The target was TonB from Proteus myxofaciens, a protein that couples energy from the inner membrane to nutrient uptake across the outer membrane. The site lay along its C-terminal strand and took in the neighboring loops and a helix.

Target sequence: MGCTHQTTQNTTLEGAINNDNALPLKRPKAIVQPLPGYPVKAYFQKIEGSLNIKFDIDEKGMTQNIRIKESPLIDIFGLEVIKTIEKWRYEPGEPVKDHIVIIEFNMRK

Starting binder, a 68-residue minibinder: MERITVTITEEEFRERTEKAERMIRSYRERGLSLREAAEAYLREVYENGEDGGEYDFAKYYVKVKIFN

Predicted starting complex, target first:
Amino acid sequence: MGCTHQTTQNTTLEGAINNDNALPLKRPKAIVQPLPGYPVKAYFQKIEGSLNIKFDIDEKGMTQNIRIKESPLIDIFGLEVIKTIEKWRYEPGEPVKDHIVIIEFNMRK
Amino acid sequence: MERITVTITEEEFRERTEKAERMIRSYRERGLSLREAAEAYLREVYENGEDGGEYDFAKYYVKVKIFN
């Protein structure tokens, strides 16, 4: 009955329990977001792949505490990714912790 | 979660190579030594490049193709 359509979660709960995001979370909006370049060494070695990066966005919209999930690709792509994300700027006034970005490096054609 | 894709094609790499060749040649024709021309090329790409990949290429080009 109550689990029929999650209607119950909404109906009984003008403040849904453990839907603790009752207020819509505003997704971070980048206002300056240059893309990383493809590292030349990776190009010649034909290395492709993705890095999972986590960082905070402070009150001023600046990136903080940039961390890359452990990966063998850090040696090839990590520096370019970090230098690039340090230049990113987000809309001020909406700080976020642990924002995740996946950067995928693909060779096309 | 945000996903960004970065690509490079053989055409883009060739275009960067041709630009580098053209710029170095232009500086040399103006009387700069090879070293001076390479430094001017690097400075121009650093100042005017649209992304970090172009400058990374320029450093590779100078190190490997000019002073190999």
């Amino acid at each position: 009955m109550g689990c029929t359509h999650q209607t119950t979660q909404n109906t009984t709960l003008e403040g849904a329990i453990n839907n603790d995001n009752a207020l819509p979370l505003k997704r971070p909006k980048a206002i300056v977001q240059p893309l990383p370049g493809y590292p030349v060494k990776a190009y010649f070695q034909k290395i492709e792949g993705s890095l999972n990066i986590k960082f905070d966005i402070d009150e001023k919209g600046m990136t903080q505490n940039i961390r890359i999930k452990e990966s063998p690709l850090i040696d090839i792509f990590g520096l370019e990714v970090i230098k690039t994300i340090e230049k990113w700027r987000y809309e001020p006034g909406e700080p976020v912790k642990d924002h995740i970005v996946i950067i995928e490096f693909n060779m096309r054609k | 979660m945000e996903r960004i894709t970065v690509t490079i094609t053989e055409e883009e790499f060739r275009e960067r190579t041709e630009k580098a060749e053209r710029m170095i040649r232009s500086y040399r024709e103006r009387g700069l030594s090879l070293r001076e021309a390479a430094e001017a090329y690097l400075r121009e790409v650093y100042e005017n490049g649209e992304d970090g990949g172009e400058y990374d290429f320029a450093k590779y080009y100078v190190k490997v193709k000019i002073f190999n």

All structures were models, and whether a mutation strengthened, weakened or preserved binding was decided by computation rather than experiment. Each mutant was built on the running best and compared with it. That was initially the starting binder, which had no reliable placement on TonB.

Tagged E2K+I8R, the binder was predicted to bind about as before. Both positions lay in its first strand. K2 hydrogen-bonded to target Q33 and paired its backbone with target I102, while R8 rested against target Y38. These contacts brought no clear advantage, and neither mutation was kept.

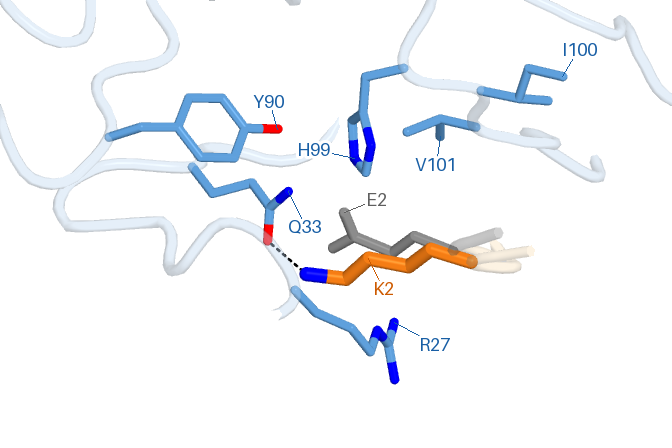
Binder mutation E2K near target Q33, H99 and V101, with the old side chain gray, the new one orange and target residues blue. Dashes in these pictures mark polar contacts in a single prediction; the text follows the consensus of the predictions, so the two can differ.

With M1Y+Y60M introduced, predicted binding stayed about the same. Y1, at the binder's N-terminus, lay against target I100 and I102, and M60, in its third helix, met target V40, K41 and F44. Both residues found largely greasy partners, but the starting binder remained the running best.

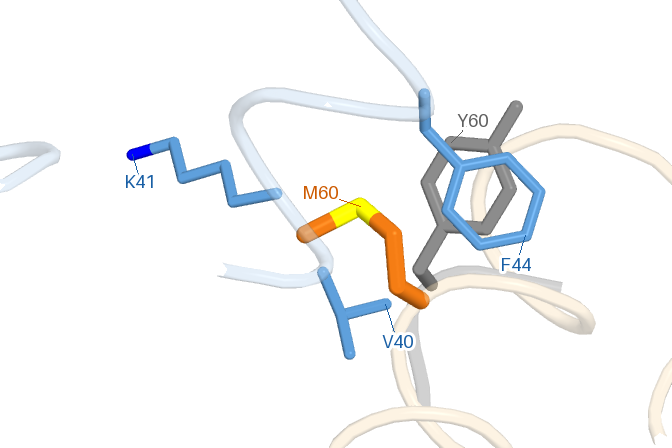
Y60M beside target V40, K41 and F44, with the old binder superimposed on the new model.

Under R3Y+T9R, predicted binding was worse. The mutations removed a positive charge from the binder's first strand and added one to the following loop. Neither this mutant nor its parent could be placed reliably, so contacts offered no explanation, and the pair was dropped.

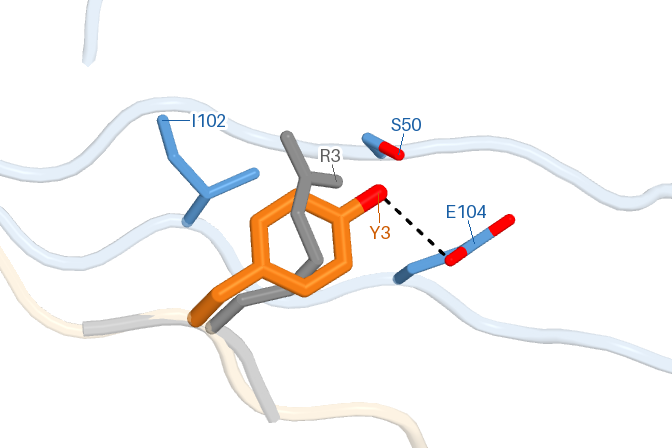
R3Y near target S50, I102 and E104.

Relative to the running best, I8M+E39L seemed to favor complex formation in the model. The binder now settled on TonB, with M8 against target Y38 and Y43 and its backbone hydrogen-bonded to target N106. Methionine is flexible and nonpolar, which plausibly suited those aromatic rings. L39, in the second helix, had no lasting contact with the target, though it could have helped through the binder's fold. This mutant became the running best.

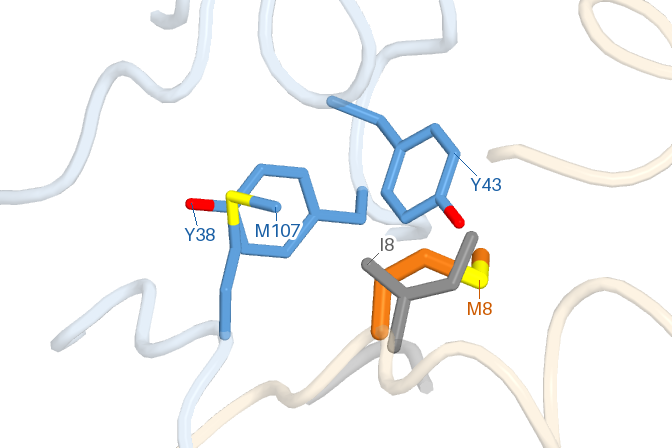
I8M beside target Y38, Y43 and M107.

After V6T+M8Y, the binder was expected to hold on far more loosely, and it lost its defined position. V6 had nestled against target P36, Y38 and F105 while its backbone paired with target E104 and N106. Threonine has nearly valine's shape but would bring a hydroxyl into that nonpolar patch. A rigid tyrosine might also have fitted poorly where M8 had met target Y38 and Y43. Both mutations were rejected.

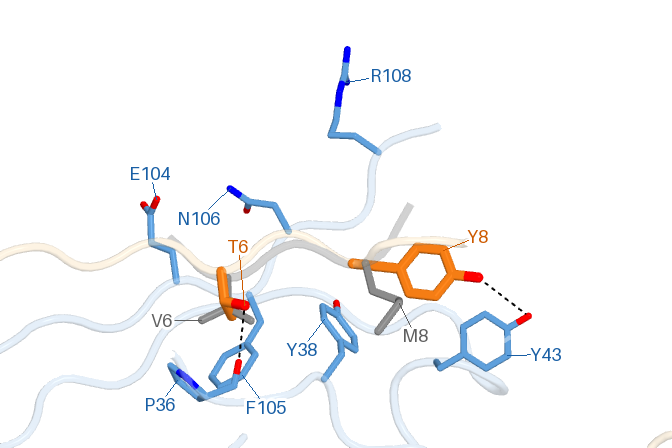
V6T and M8Y among target P36, Y38, Y43 and F105.

For predicted binding, I4V+R16V was strongly detrimental, leaving no dependable model of the complex. Binder I4 had leaned on target W88 and paired its backbone with target I102 and E104. Valine, one carbon shorter, may have reached the tryptophan less well. R16 had made no persistent target contact, but valine is a poor helix former and could have unsettled the first helix. Neither was kept.

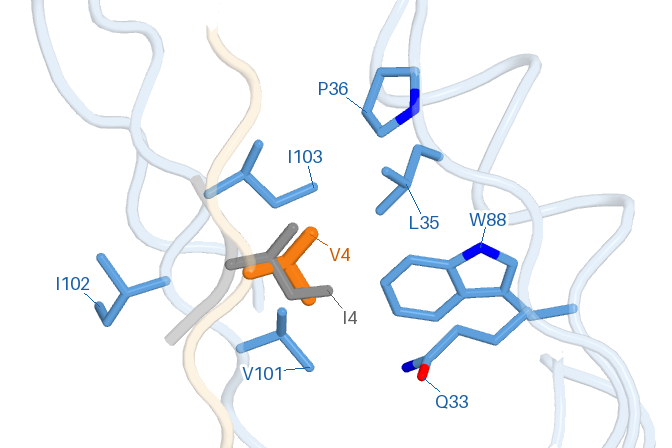
I4V near target W88, V101 and I103.

Tagged E2S+Y60H, the binder was predicted to bind far less readily and could no longer be placed with confidence. E2 had hydrogen-bonded to target Q33 and H99, touched V101 and paired its backbone with I100 and I102. Serine was probably too short to reproduce the side-chain bonds. Meanwhile, a smaller, more polar histidine replaced the tyrosine covering target V40 and F44. The running best stood.

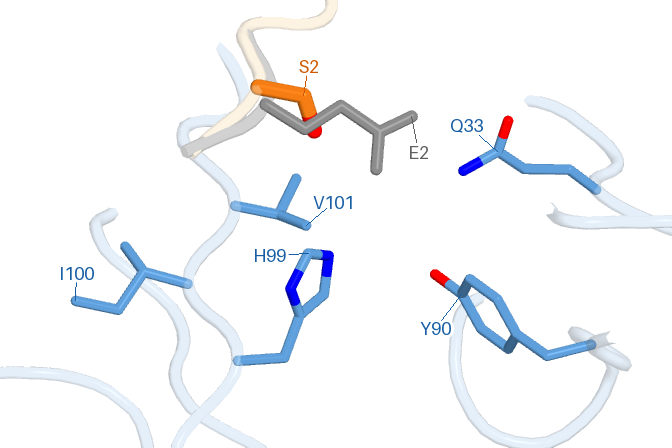
E2S near target Q33, H99 and V101.

With M1F+Y60H introduced, predicted binding weakened sharply, again without a reliable placement. Binder M1 had lain on target I100 and I102, and Y60 on target V40 and F44. Y60H had now appeared in two large losses, whereas methionine there had been tolerated in the starting binder. That suggested a preference for a greasy side chain, although M1F could have contributed. The pair was discarded.

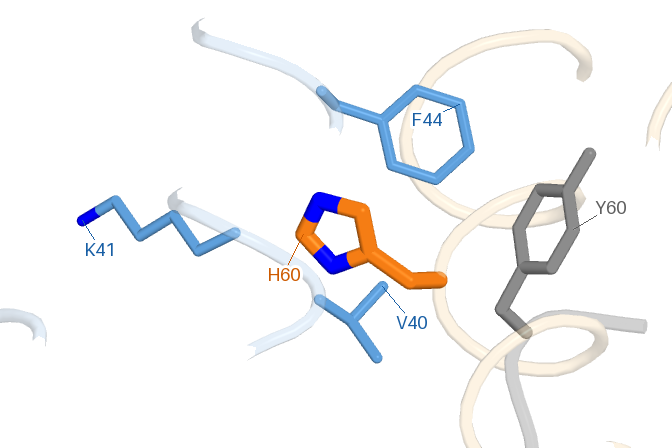
Y60H facing target V40, K41 and F44.

Under E2K+R3Y, predicted binding was far worse, and the arrangement of the complex became uncertain. The mutant gave up the glutamate that bonded to target Q33 and H99, along with R3, which had lain over target I102 and formed a salt bridge with E104. Tyrosine could not replace that charge pair. E2K had been tolerated earlier, but in a binder with no established contacts to lose. Neither mutation was retained.

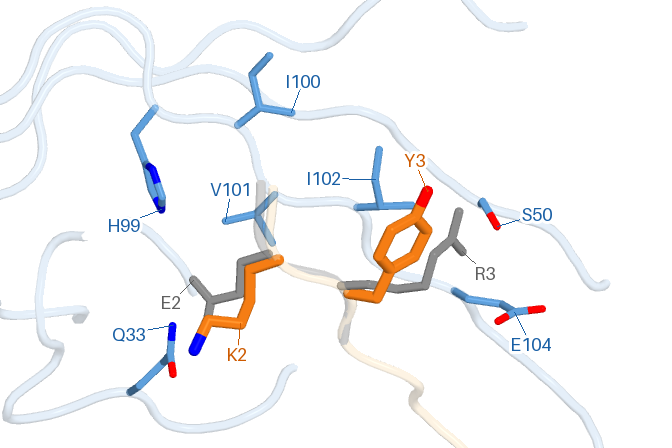
E2K and R3Y near target Q33, H99, I102 and E104.

Relative to the running best, V6T+G52P seemed to strongly disfavor the modelled complex, and no clear placement emerged. Threonine again replaced the valine that sat against target P36, Y38 and F105. G52, in a binder loop, had formed a backbone hydrogen bond with target L35, and proline both restricts the backbone and lacks an amide hydrogen. Either change could have mattered, and the mutant was set aside.

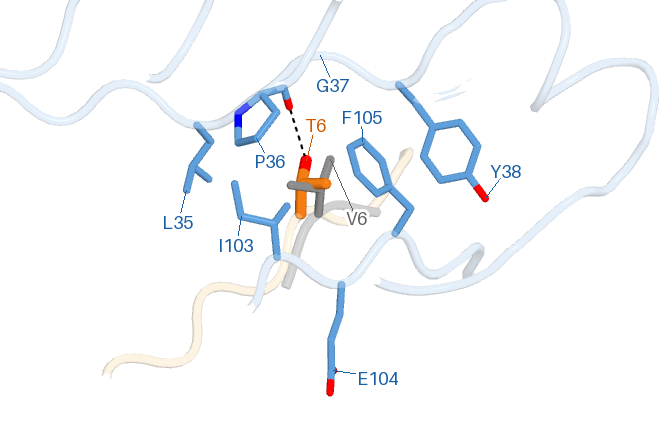
V6T beside target P36, Y38 and F105.

After T5R+K59R, the binder was expected to hold on more tightly. T5 had only grazed target E104 and N106. The longer R5 hydrogen-bonded to N106 and the backbone of R108, and lay along N106 and K109. Arginine's reach and hydrogen-bond donors apparently suited the target's tail, despite the positive charges there. R59, in the third helix, stayed clear of the target as K59 had, making R5 the likelier contributor. Both were carried forward.

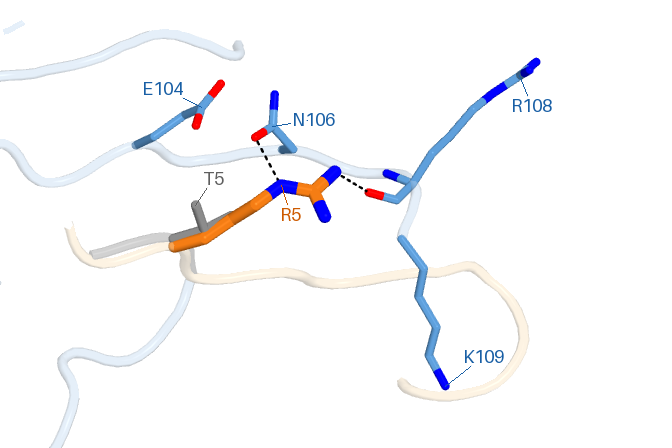
T5R alongside target E104, N106, R108 and K109.

For predicted binding, I4L+D56Y was highly detrimental, although the binder stayed in place. L4 kept isoleucine's backbone pairing and its contacts with target W88 and V101, and also reached L35. In the third helix, Y56 touched target P39, V40 and E80, but D56's hydrogen bond to the V40 backbone was gone. Binder F57 also lost contact with V40. The added packing perhaps failed to repay the loss of a well-placed polar anchor, and both mutations were dropped.

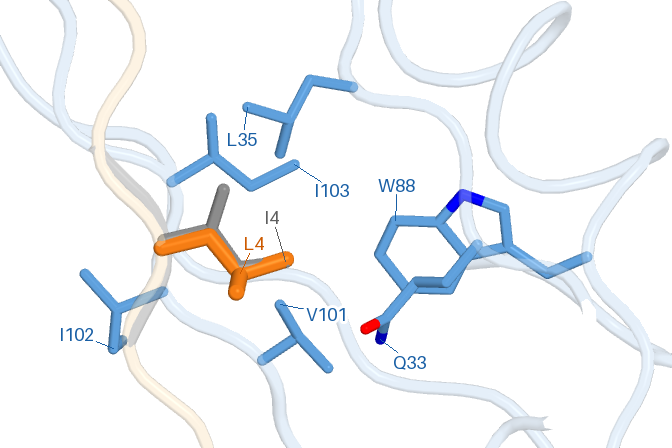
I4L among target L35, W88 and V101.

Tagged E12Q+G52P, the binder was predicted to bind more readily. In this running best, G52 had merely brushed target L35, G37 and E80, whereas P52 packed against L35. The proline ring offered a nonpolar surface and may have stiffened the loop. Position 12, in the first helix, had no regular target contact before or after, so the contacts could not show its share. This mutant became the running best, which also cast more suspicion on V6T in the earlier V6T+G52P pair.

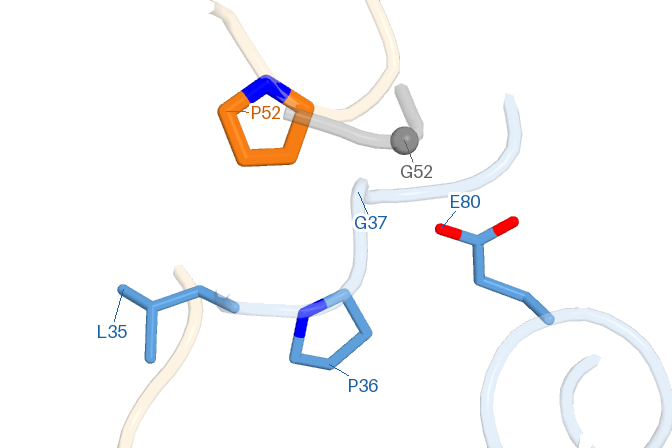
G52P beside target L35, P36, G37 and E80.

With E10P+G49L introduced, predicted binding fell steeply. Binder E10 had skimmed target Y43, and P10 skimmed Y43 and M107. Loop position 49 made no sustained target contact as either glycine or leucine. The contacts therefore did not explain the loss, though proline in the first helix or the removal of a flexible glycine might have strained the binder. Neither was kept.

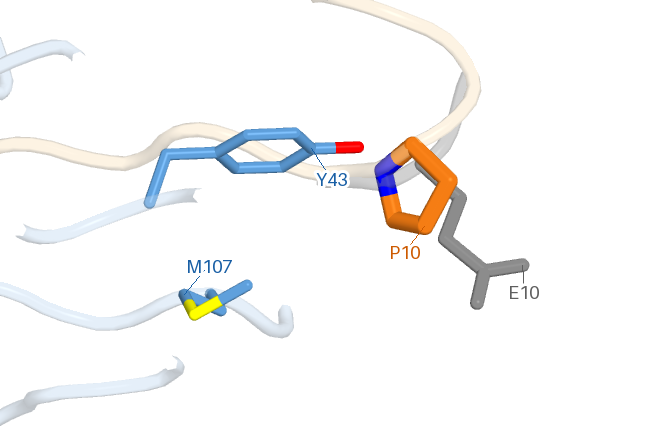
E10P near target Y43 and M107.

Under E2S+V6T, predicted binding was far worse, and the binder had no trustworthy position. The mutant altered two anchors of the same strand: the glutamate that reached target Q33 and H99, and the valine against target P36, Y38 and F105. Backbone pairing remained chemically possible, so the strand probably needed its side chains too. The running best was unchanged.

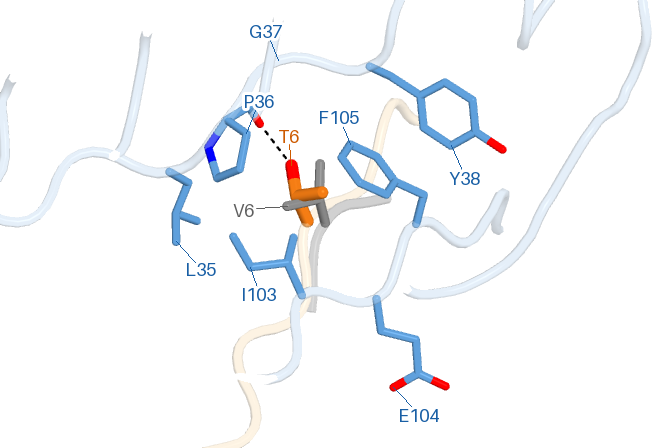
V6T facing target P36, Y38 and F105.

Relative to the running best, V6T+E10P seemed to weigh heavily against the modelled complex, which again could not be assembled reliably. Binder E10 had only a glancing contact with target Y43, and E10P had left the binder in place when paired with G49L. That pointed toward the hydroxyl introduced beside target P36, Y38 and F105, although V6T was never tested alone. This pair was also rejected.

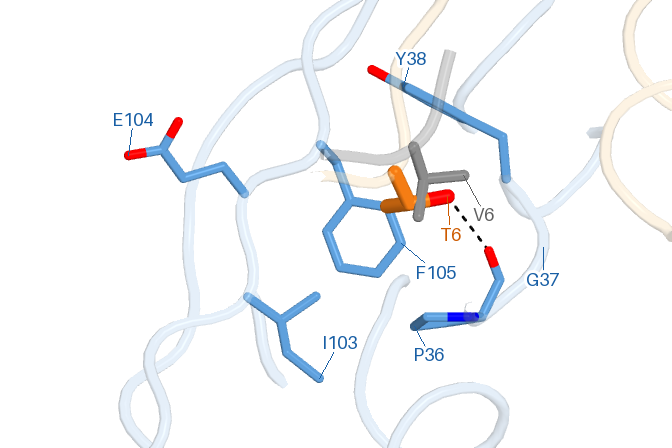
V6T near target P36, G37, Y38 and F105.

After E2S+G49L, the binder was expected to grip far more loosely, though it remained in position. S2 kept the backbone pairing with target I100 and I102 but lost the hydrogen bonds to Q33 and H99 and the contact with V101. L49 still did not engage the target. Elsewhere, binder P52 and F57 lost their contacts with target L35 and V40, respectively, so the damage may have extended beyond the shortened side chain. Neither mutation was kept.

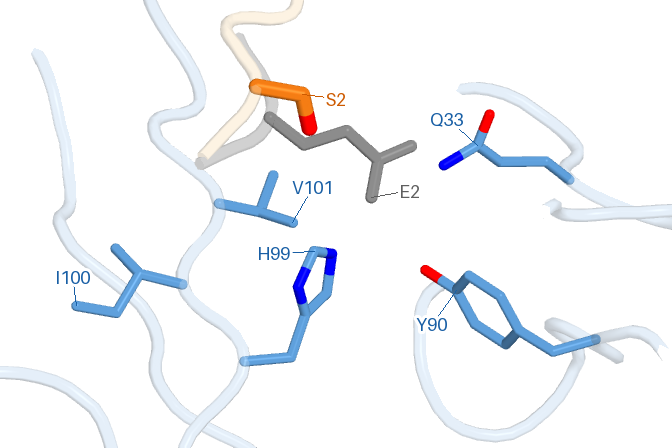
E2S beside target Q33, H99, I100 and V101.

The best design overall carried T5R+I8M+E12Q+E39L+G52P+K59R. Its predicted binding was far better than the starting binder's, and its interface was modelled with confidence.

Final sequence: MERIRVTMTEEQFRERTEKAERMIRSYRERGLSLREAALAYLREVYENGEDPGEYDFARYYVKVKIFN

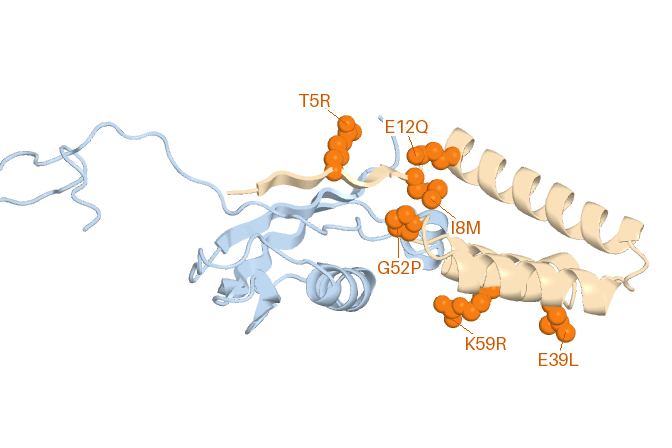
The final complex, with the target pale blue, the binder pale orange and side chains that differ from the start shown as orange spheres.

The predictions favored a binder that laid a strand along TonB's own, with binder positions 2, 4, 6 and 8 pairing their backbones with target I100, I102, E104 and N106. Along it, they favored glutamate at 2 to reach target Q33 and H99, isoleucine at 4 against W88, valine at 6 against P36, Y38 and F105, and a flexible, nonpolar methionine at 8 against Y38 and Y43. Binder M1 and R3 covered target I102, and a long hydrogen-bond donor, arginine, at 5 engaged N106 and the tail.

Beyond the strand, the favored design set proline at 52 against target L35 and aspartate at 56 on the backbone of V40. Its aromatic F13, F57 and Y60 together covered target V40, Y43 and F44.

The predictions argued most consistently against polar replacements at binder positions 6 and 60, serine at 2 and tyrosine at 3. Proline at 10, leucine at 49, tyrosine at 8 or 56, and valine or leucine at 4 also appeared only in poorer mutants. Because every mutation came with a partner, these preferences remained inferences.